The target, a bacterial thioesterase domain-containing protein, posed a problem of mixed chemistry. Across the strands and loops of the site, hydrophobic side chains lay among lysines, an arginine and a glutamate, so a binder had to cover greasy patches while leaving nearby charges either paired or in water. The structures and binding outcomes described here were all computed rather than measured.

Target sequence: MSMVLKTEKVIKEWTDYNGHLNVAYYVLIFDIAADIMLDNFKMGGMSAKKDKRTTFVAEMHTIYNQEVRLGEEVETHITYVDHDKKRIHYRLSMFHKEKKYLAATNEVLSLYVDLGQRKVVEFDPDRIKIIDDFIKKNLTKFKSDKLIFSGKLKK

Starting minibinder, 78 residues long: MVNLDYPLVERIRSPNNKASLIIRKDPDSNSYVAAFEIKGEYYYVPLSTYKKDGKWKFIDGDGEKYTLEEVLEEAEEL

Here is the predicted structure of the unmutated complex.
């Protein structure tokens, strides 16, 4: 799985009357990209269909740094992931593809859900392994991230 | 999620020779992705990676910018 989840070109339907990406559609772009990541962790749309295991967003925090205009392209990257027994905590960062600036971030706290019972459950071991393998490879502590939901995980 | 299948662009050793920065190119998006190689293991680098005026530049998830030298210094601390 690539850390670069998706490139999107801003379409007219996503803009306000000034031709700028509307705040709601920043979130849509993030959500589309998040689905790619969640599928790779076996807790997205394919897992919901095959295994009745999905995620439910509990909290979301979006920071809007700079405008993006009609016809411009953005790349959405994974820039943080952590988890506990039943929650995944992640942040996606949206970069302007040509101008090379951070347009926005979206930090999410989600719960692992059994769709059959419609209840929050602990992660299955195979999902934990996928996430842990990803986290293990992220040695960086490269810099302390500015996280809104820091401390929300119960480890 | 280390993208080891992407074509290699550049391998850059840290000054102390303990780490390398591996830059690959996603052929579909033309985006660069970076990883550290330390003792034969590959580690995801959560930095948007681009080239400007012949030099590598990096942006973290908070929007802070780094030079290659700064990234290599962090790799040496690992």
């Amino acid at each position: 799985m690539s850390m670069v989840l998706k490139t999107e070109k801003v379409i007219k339907e996503w803009t306000d009357y000034n031709g700028h990406l509307n705040v709601a559609y920043y979130v849509l772009i993030f959500d589309i990209a998040a689905d790619i990541m969640l599928d790779n962790f076996k807790m997205g749309g394919m897992s919901a269909k095959k295994d009745k295991r999905t995620t439910f967003v509990a909290e979301m925090h979006t920071i809007y740094n700079q405008e993006v205009r009609l016809g411009e392209e953005v790349e959405t990257h994974i820039t943080y992931v952590d988890h506990d027994k039943k929650r995944i905590h992640y942040r996606l960062s949206m970069f302007h593809k040509e101008k090379k600036y951070l347009a926005a971030t979206n930090e999410v706290l989600s719960l692992y859900v059994d769709l059959g019972q419609r209840k929050v459950v602990e992660f299955d071991p195979d999902r934990i392994k996928i996430i842990d393998d990803f986290i293990k490879k992220n040695l960086t502590k490269f810099k302390s991230d500015k996280l809104i939901f820091s401390g929300k995980l119960k480890k | 999620m280390v993208n080891l299948d992407y074509p290699l662009v550049e391998r850059i050793r840290s000054p102390n020779n303990k780490a390398s920065l591996i830059i690959r190119k996603d052929p579909d998006s033309n985006s660069y992705v970076a990883a550290f190689e330390i003792k034969g293991e590959y580690y995801y680098v959560p930095l948007s990676t681009y080239k400007k005026d012949g030099k590598w530049k990096f942006i973290d998830g908070d929007g802070e910018k780094y030079t290659l030298e700064e990234v290599l210094e962090e790799a040496e601390e690992l």

## Design 1: positions 38 and 62

In the computational screen, p.Ile38Leu+p.Asp62Trp was predicted to weaken binding greatly. Binder Ile38, in strand 3, had made no steady target contact, whereas Asp62, in a loop, had formed a salt bridge with target Arg91. The variant could not be placed reliably on the target. Replacing a paired charge with a bulky ring was a plausible cause, although neither mutation was tried alone.

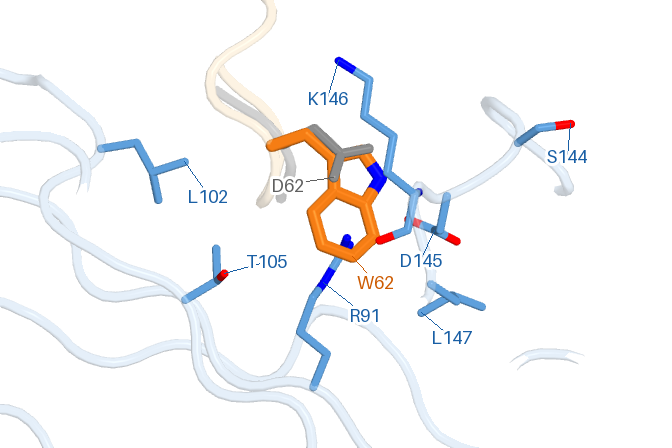
The p.Asp62Trp mutation, overlaid on the earlier pose near target Arg91 and Lys146, with the old side chain gray, the new one orange and target residues blue. The close-ups each come from a single predicted structure, whose polar contacts are dashed; the text goes by what most predictions agree on, which may be fewer bonds.

## Design 2: positions 31 and 60

Variant p.Ser31Arg+p.Asp60Ala had much lower predicted affinity than the starting design. Binder Ser31, in strand 3, had hydrogen-bonded to target Glu75, while binder Asp60 only grazed target Phe95. An arginine might seem a natural partner for glutamate, but no dependable binding arrangement emerged, perhaps because it needed more room than serine.

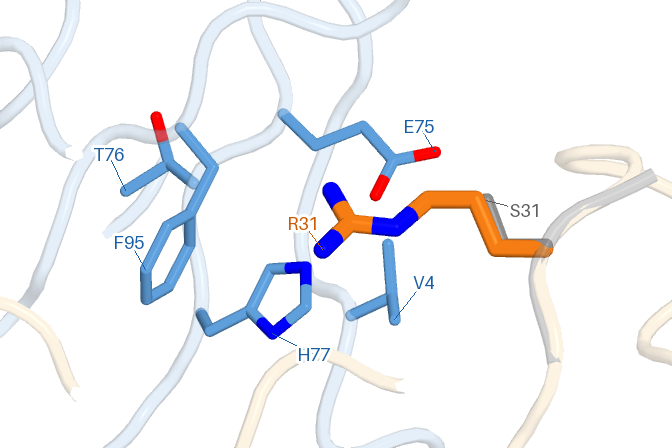
The p.Ser31Arg mutation, overlaid on the earlier pose near target Val4, Glu75 and His77.

## Design 3: positions 3 and 36

Once p.Asn3His+p.Phe36Asn was made, the modelled interaction was severely undermined. Binder Asn3 and Phe36 had only brushed the target, so their contacts did not explain why its placement became uncertain. Losing an aromatic residue from strand 3 may have disturbed the binder's own fold.

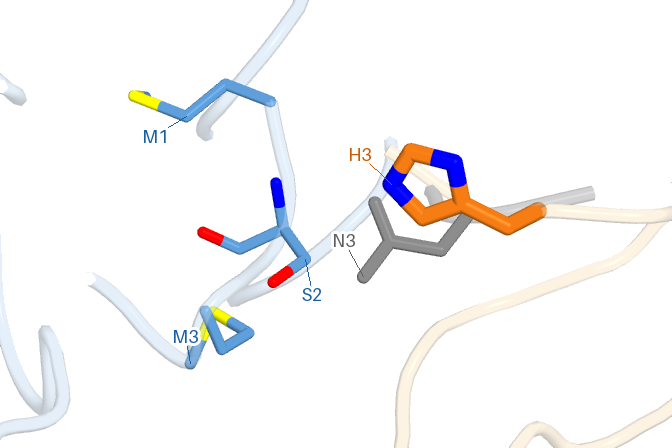
The p.Asn3His mutation beside target Met1, Ser2 and Met3.

## Design 4: positions 3 and 43

The pair p.Asn3Asp+p.Tyr43Phe had a roughly neutral influence on predicted binding and was not kept. Binder Asp3 made no steady contact. In strand 4, Phe43 still rested against target Leu139 but no longer against Lys137, which also lost its salt bridge to binder Glu41. The ring appeared sufficient for the leucine contact without its hydroxyl.

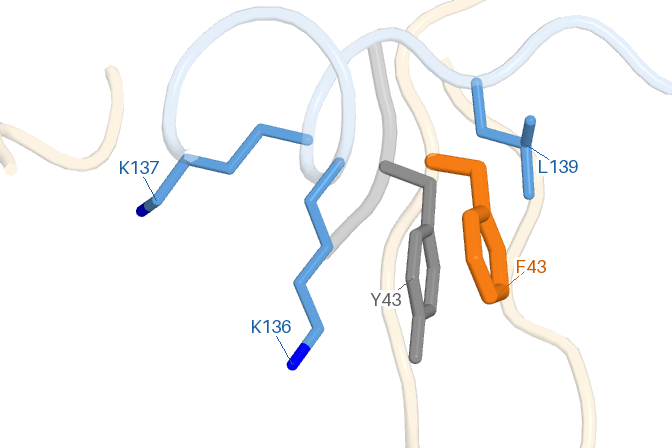
The p.Tyr43Phe mutation beside target Lys136, Lys137 and Leu139.

## Design 5: positions 41 and 63

The screen predicted that p.Glu41Ala+p.Gly63Tyr would weaken binding sharply. Alanine removed the binder carboxylate that had paired with target Lys137, tyrosine added bulk near target Leu102, and no reliable complex resulted. Design 4 had lost the same salt bridge at little apparent cost, which cast suspicion on the glycine replacement without proving it responsible.

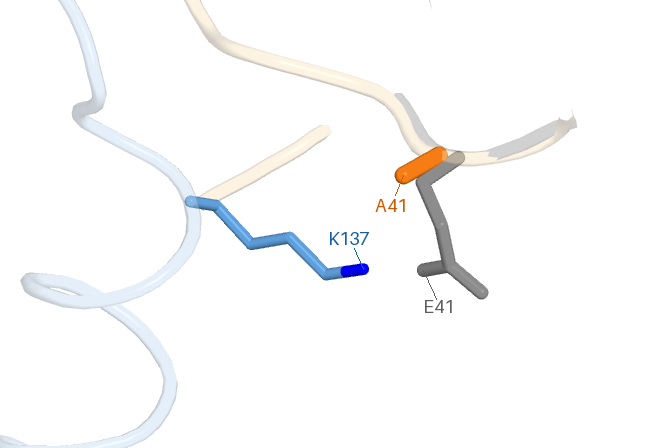
The p.Glu41Ala mutation, overlaid on the earlier pose beside target Lys137.

## Design 6: positions 1 and 31

Predicted affinity was far lower for p.Met1Phe+p.Ser31Arg than for the start. The binder's Met1 had nestled against target Met1, Phe41 and Phe134, but the variant's position was too uncertain to assign new contacts. Arg31, shared with design 2, was the likelier liability.

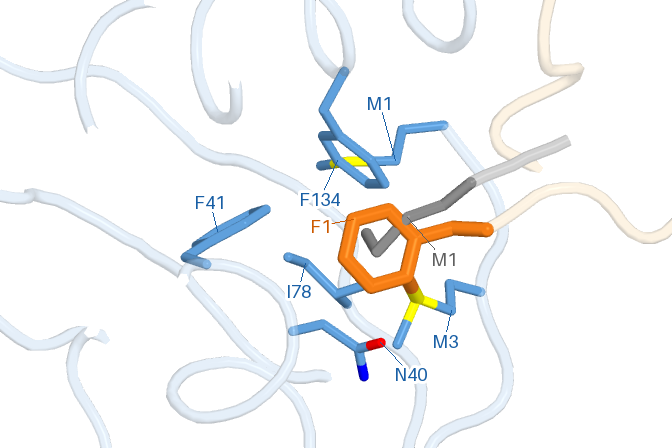
The p.Met1Phe mutation near target Met1, Phe41 and Phe134.

## Design 7: position 74

With p.Glu74Trp in place, the computed interaction was strengthened, and this became the best design so far. In the binder's helix, Glu74 had lain against target Phe142; tryptophan reached both Phe142 and Lys143. Its broad ring probably suited a phenyl group and a lysine's carbon chain better than a carboxylate did. Binder Tyr44 also gained a backbone hydrogen bond to target Leu139, and binder Val45 settled against that leucine, although binder Tyr66 left Phe142.

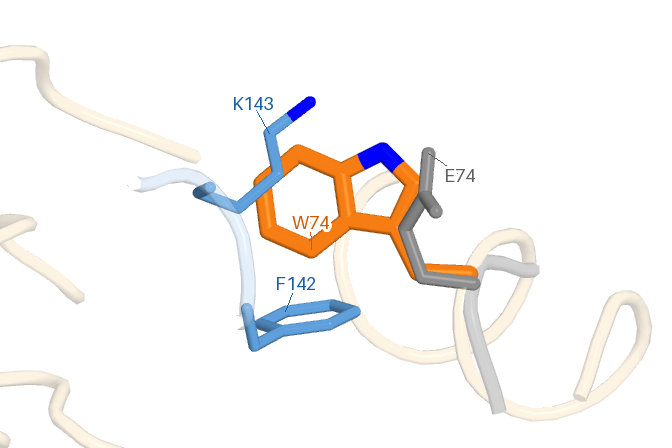
The p.Glu74Trp mutation beside target Phe142 and Lys143.

## Design 8: position 59

Added to the Trp74 design, p.Ile59Val strongly disfavored predicted binding. Binder Ile59, in strand 6, had pressed against target Phe95 and Lys100. Valine is just one carbon smaller, yet it yielded no trustworthy pose, suggesting that this patch needed isoleucine's full reach.

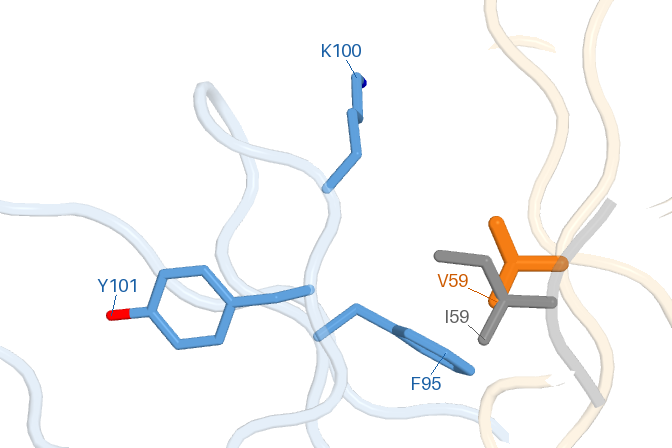
The p.Ile59Val mutation beside target Phe95, Lys100 and Tyr101.

## Design 9: position 6

The mutation p.Tyr6Asn was predicted to weaken binding markedly. Binder Tyr6, in a loop, had scarcely met target Ser2, and asparagine made no lasting contact. The binder nevertheless shifted: its Phe36 and Val45 lost target Phe142, and Val45 also lost target Leu139. The tyrosine may have supported the interface indirectly, through the fold.

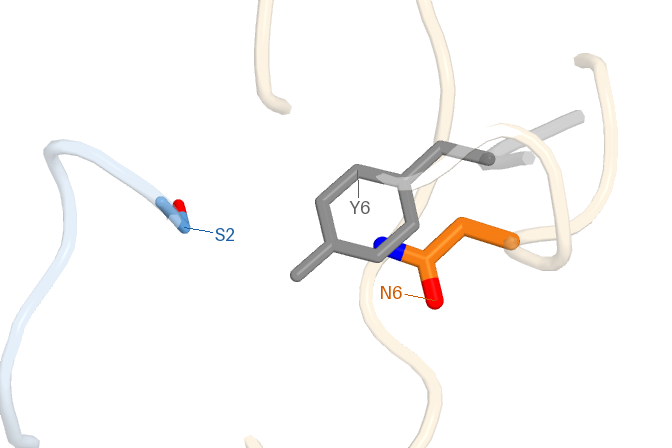
The p.Tyr6Asn mutation near target Ser2.

## Design 10: position 31

Variant p.Ser31Gln had much lower computed affinity than the best design so far. Binder Ser31 had fitted against target Val4 while bonding to Glu75. Glutamine can also donate hydrogen bonds, but it left the complex poorly defined. This single mutation, alongside both arginine variants, suggested a size limit.

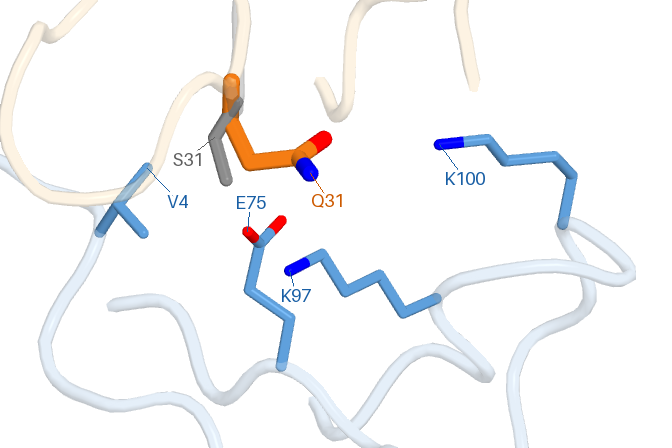
The p.Ser31Gln mutation near target Val4, Glu75 and Lys97.

## Design 11: positions 44 and 48

Once p.Tyr44Asn+p.Ser48Leu was made, the predicted interaction grew stronger, and both mutations were carried forward with Trp74. In binder strand 4, Asn44 kept a backbone bond to target Lys137 and added a hydrogen bond to Asn138. In strand 5, Leu48 extended serine's contact with target Phe95 to Lys100. Binder Trp74 gained target Leu139, while binder Phe36 and Val45 lost packing. Amide pairing, greater hydrophobic coverage or both could have supplied the benefit.

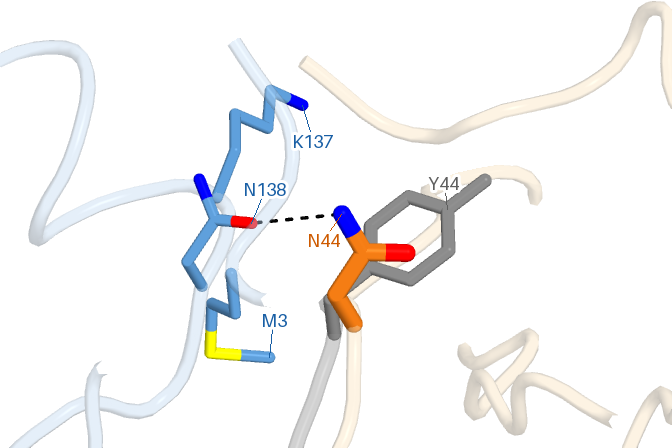
The p.Tyr44Asn mutation beside target Met3, Lys137 and Asn138.

## Design 12: positions 46 and 66

The combination p.Pro46Leu+p.Tyr66His favored binding in the model, giving a new best design so far. Proline has no backbone NH; leucine supplied one, and this binder loop position gained a backbone hydrogen bond with target Leu139. Leu46 also kept target Met3, left Phe142 and reached Thr79, Asn138 and Thr140.

Binder His66 gave up tyrosine's contact with target Lys143 and only skimmed Lys141. Elsewhere, binder Asp62 escaped the like charge of target Asp145 and met Phe142, which binder Trp74 released. Leu46 offered the more direct explanation, but its contribution was not isolated.

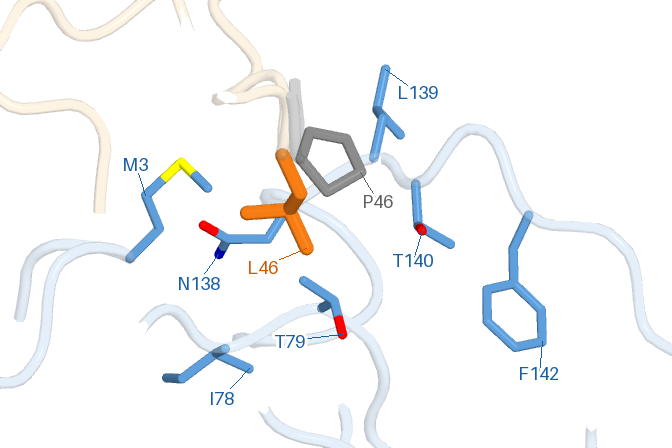
The p.Pro46Leu mutation among target Met3, Thr79, Asn138, Leu139 and Thr140.

## Design 13: positions 29 and 46

In the screen, p.Ser29Arg+p.Leu46Ile was predicted to weaken binding. Binder Ile46 retained all of leucine's partners, and Arg29 kept a backbone bond to target Lys97 while gaining Val4. Binder Ser31 lost its bond to target Glu75, but the contacts did not clearly account for the decline.

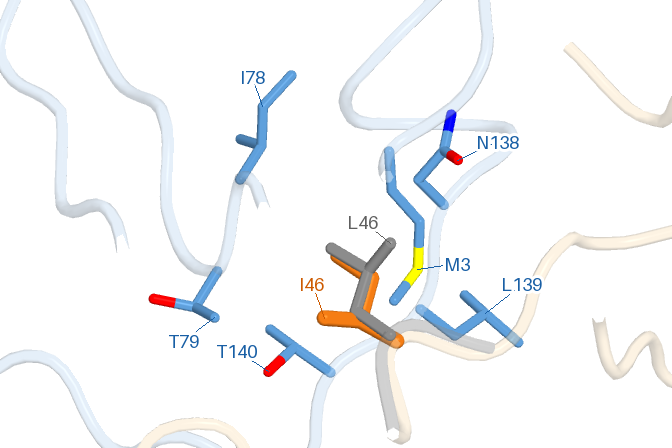
The p.Leu46Ile mutation among target Met3, Thr79 and Leu139.

## Design 14: positions 44 and 62

Expected affinity fell far below that of the best design so far with p.Asn44Ile+p.Asp62Tyr. Binder Ile44 preserved the backbone pairing but lost the hydrogen bond to target Asn138. Binder Tyr62 lay against target Arg91, Phe142 and Lys146 without aspartate's salt bridge. Extra packing apparently could not replace these polar interactions, though their separate costs remained unknown.

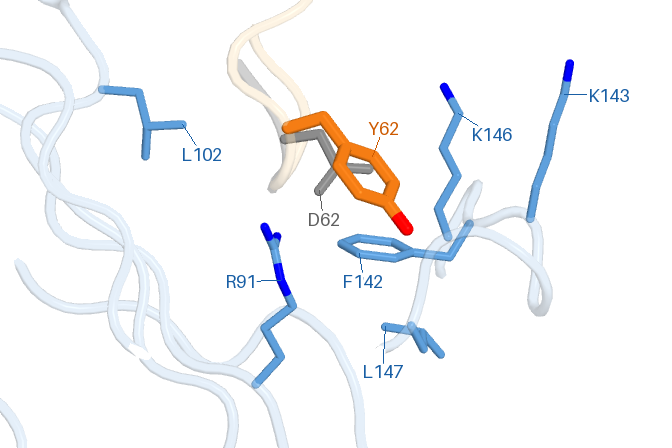
The p.Asp62Tyr mutation near target Arg91, Phe142 and Lys146.

## Design 15: position 48

After p.Leu48Phe, the modelled interaction remained about as strong, and leucine was retained. The ring kept target His77, Phe95 and Lys100 and added Glu75, while binder Glu64 lost a salt bridge to target Lys146. The patch seemed to accept a larger hydrophobic group without rewarding it.

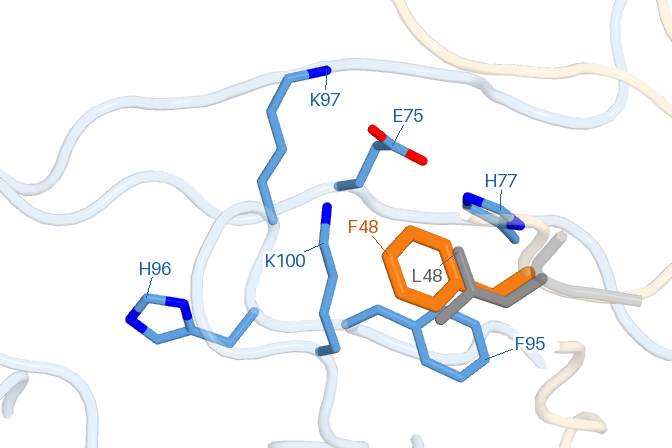
The p.Leu48Phe mutation near target Glu75, His77, Phe95 and Lys100.

## Design 16: positions 1 and 31

The pair p.Met1Leu+p.Ser31Ala had little influence on predicted binding and was not adopted. Binder Leu1 settled against target Phe134, while binder Ala31 gave up the hydrogen bond to target Glu75. Unless leucine masked a loss, small size mattered more at position 31 than that bond.

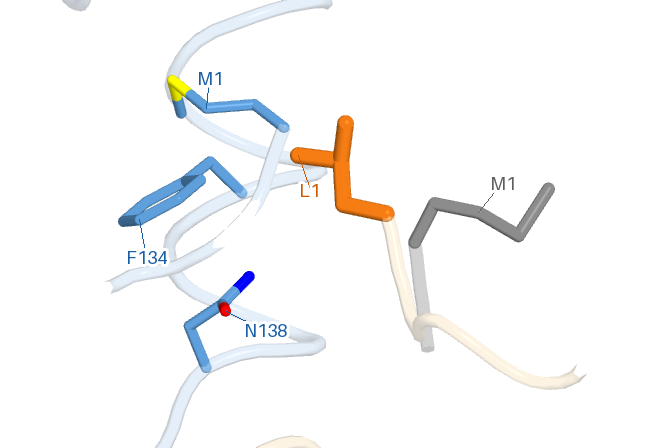
The p.Met1Leu mutation near target Met1, Phe134 and Asn138.

## What the predictions favored

Design 12 was the best overall. It carried p.Tyr44Asn+p.Pro46Leu+p.Ser48Leu+p.Tyr66His+p.Glu74Trp, had a confidently modelled interface and was predicted to bind far better than the start.

Final sequence: MVNLDYPLVERIRSPNNKASLIIRKDPDSNSYVAAFEIKGEYYNVLLLTYKKDGKWKFIDGDGEKHTLEEVLEWAEEL

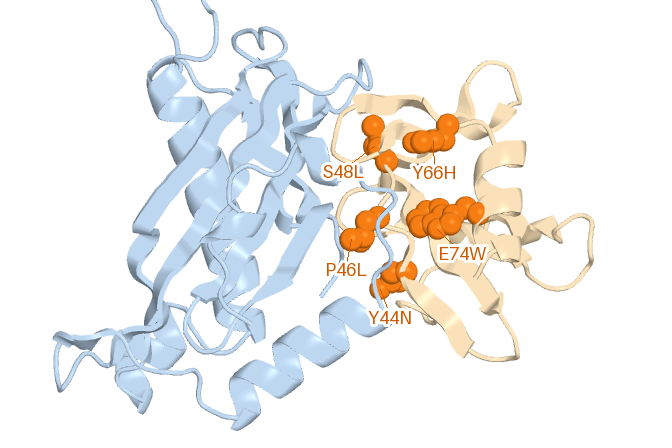
The final complex, with the target pale blue, the binder pale orange and side chains that differ from the start as orange spheres.

The predictions favored a binder that paired its backbone with target Lys137 and Leu139 through positions 44 and 46, with asparagine at 44 to bond with target Asn138 and leucine at 46 for packing. Aromatic residues at binder positions 36, 43 and 74 gathered around target Leu139. Target Phe95 was best served by isoleucine at binder position 59 and leucine or phenylalanine at 48. Acidic binder residues at 41, 62 and 64 matched target Lys137, Arg91 and Lys146, respectively.

The predictions argued against long side chains at binder position 31, shortening Ile59 and replacing Tyr6 with asparagine. On the less direct evidence of paired mutations, they also disfavored trading Asp62 for an aromatic residue, adding bulk at Gly63 and making position 36 polar.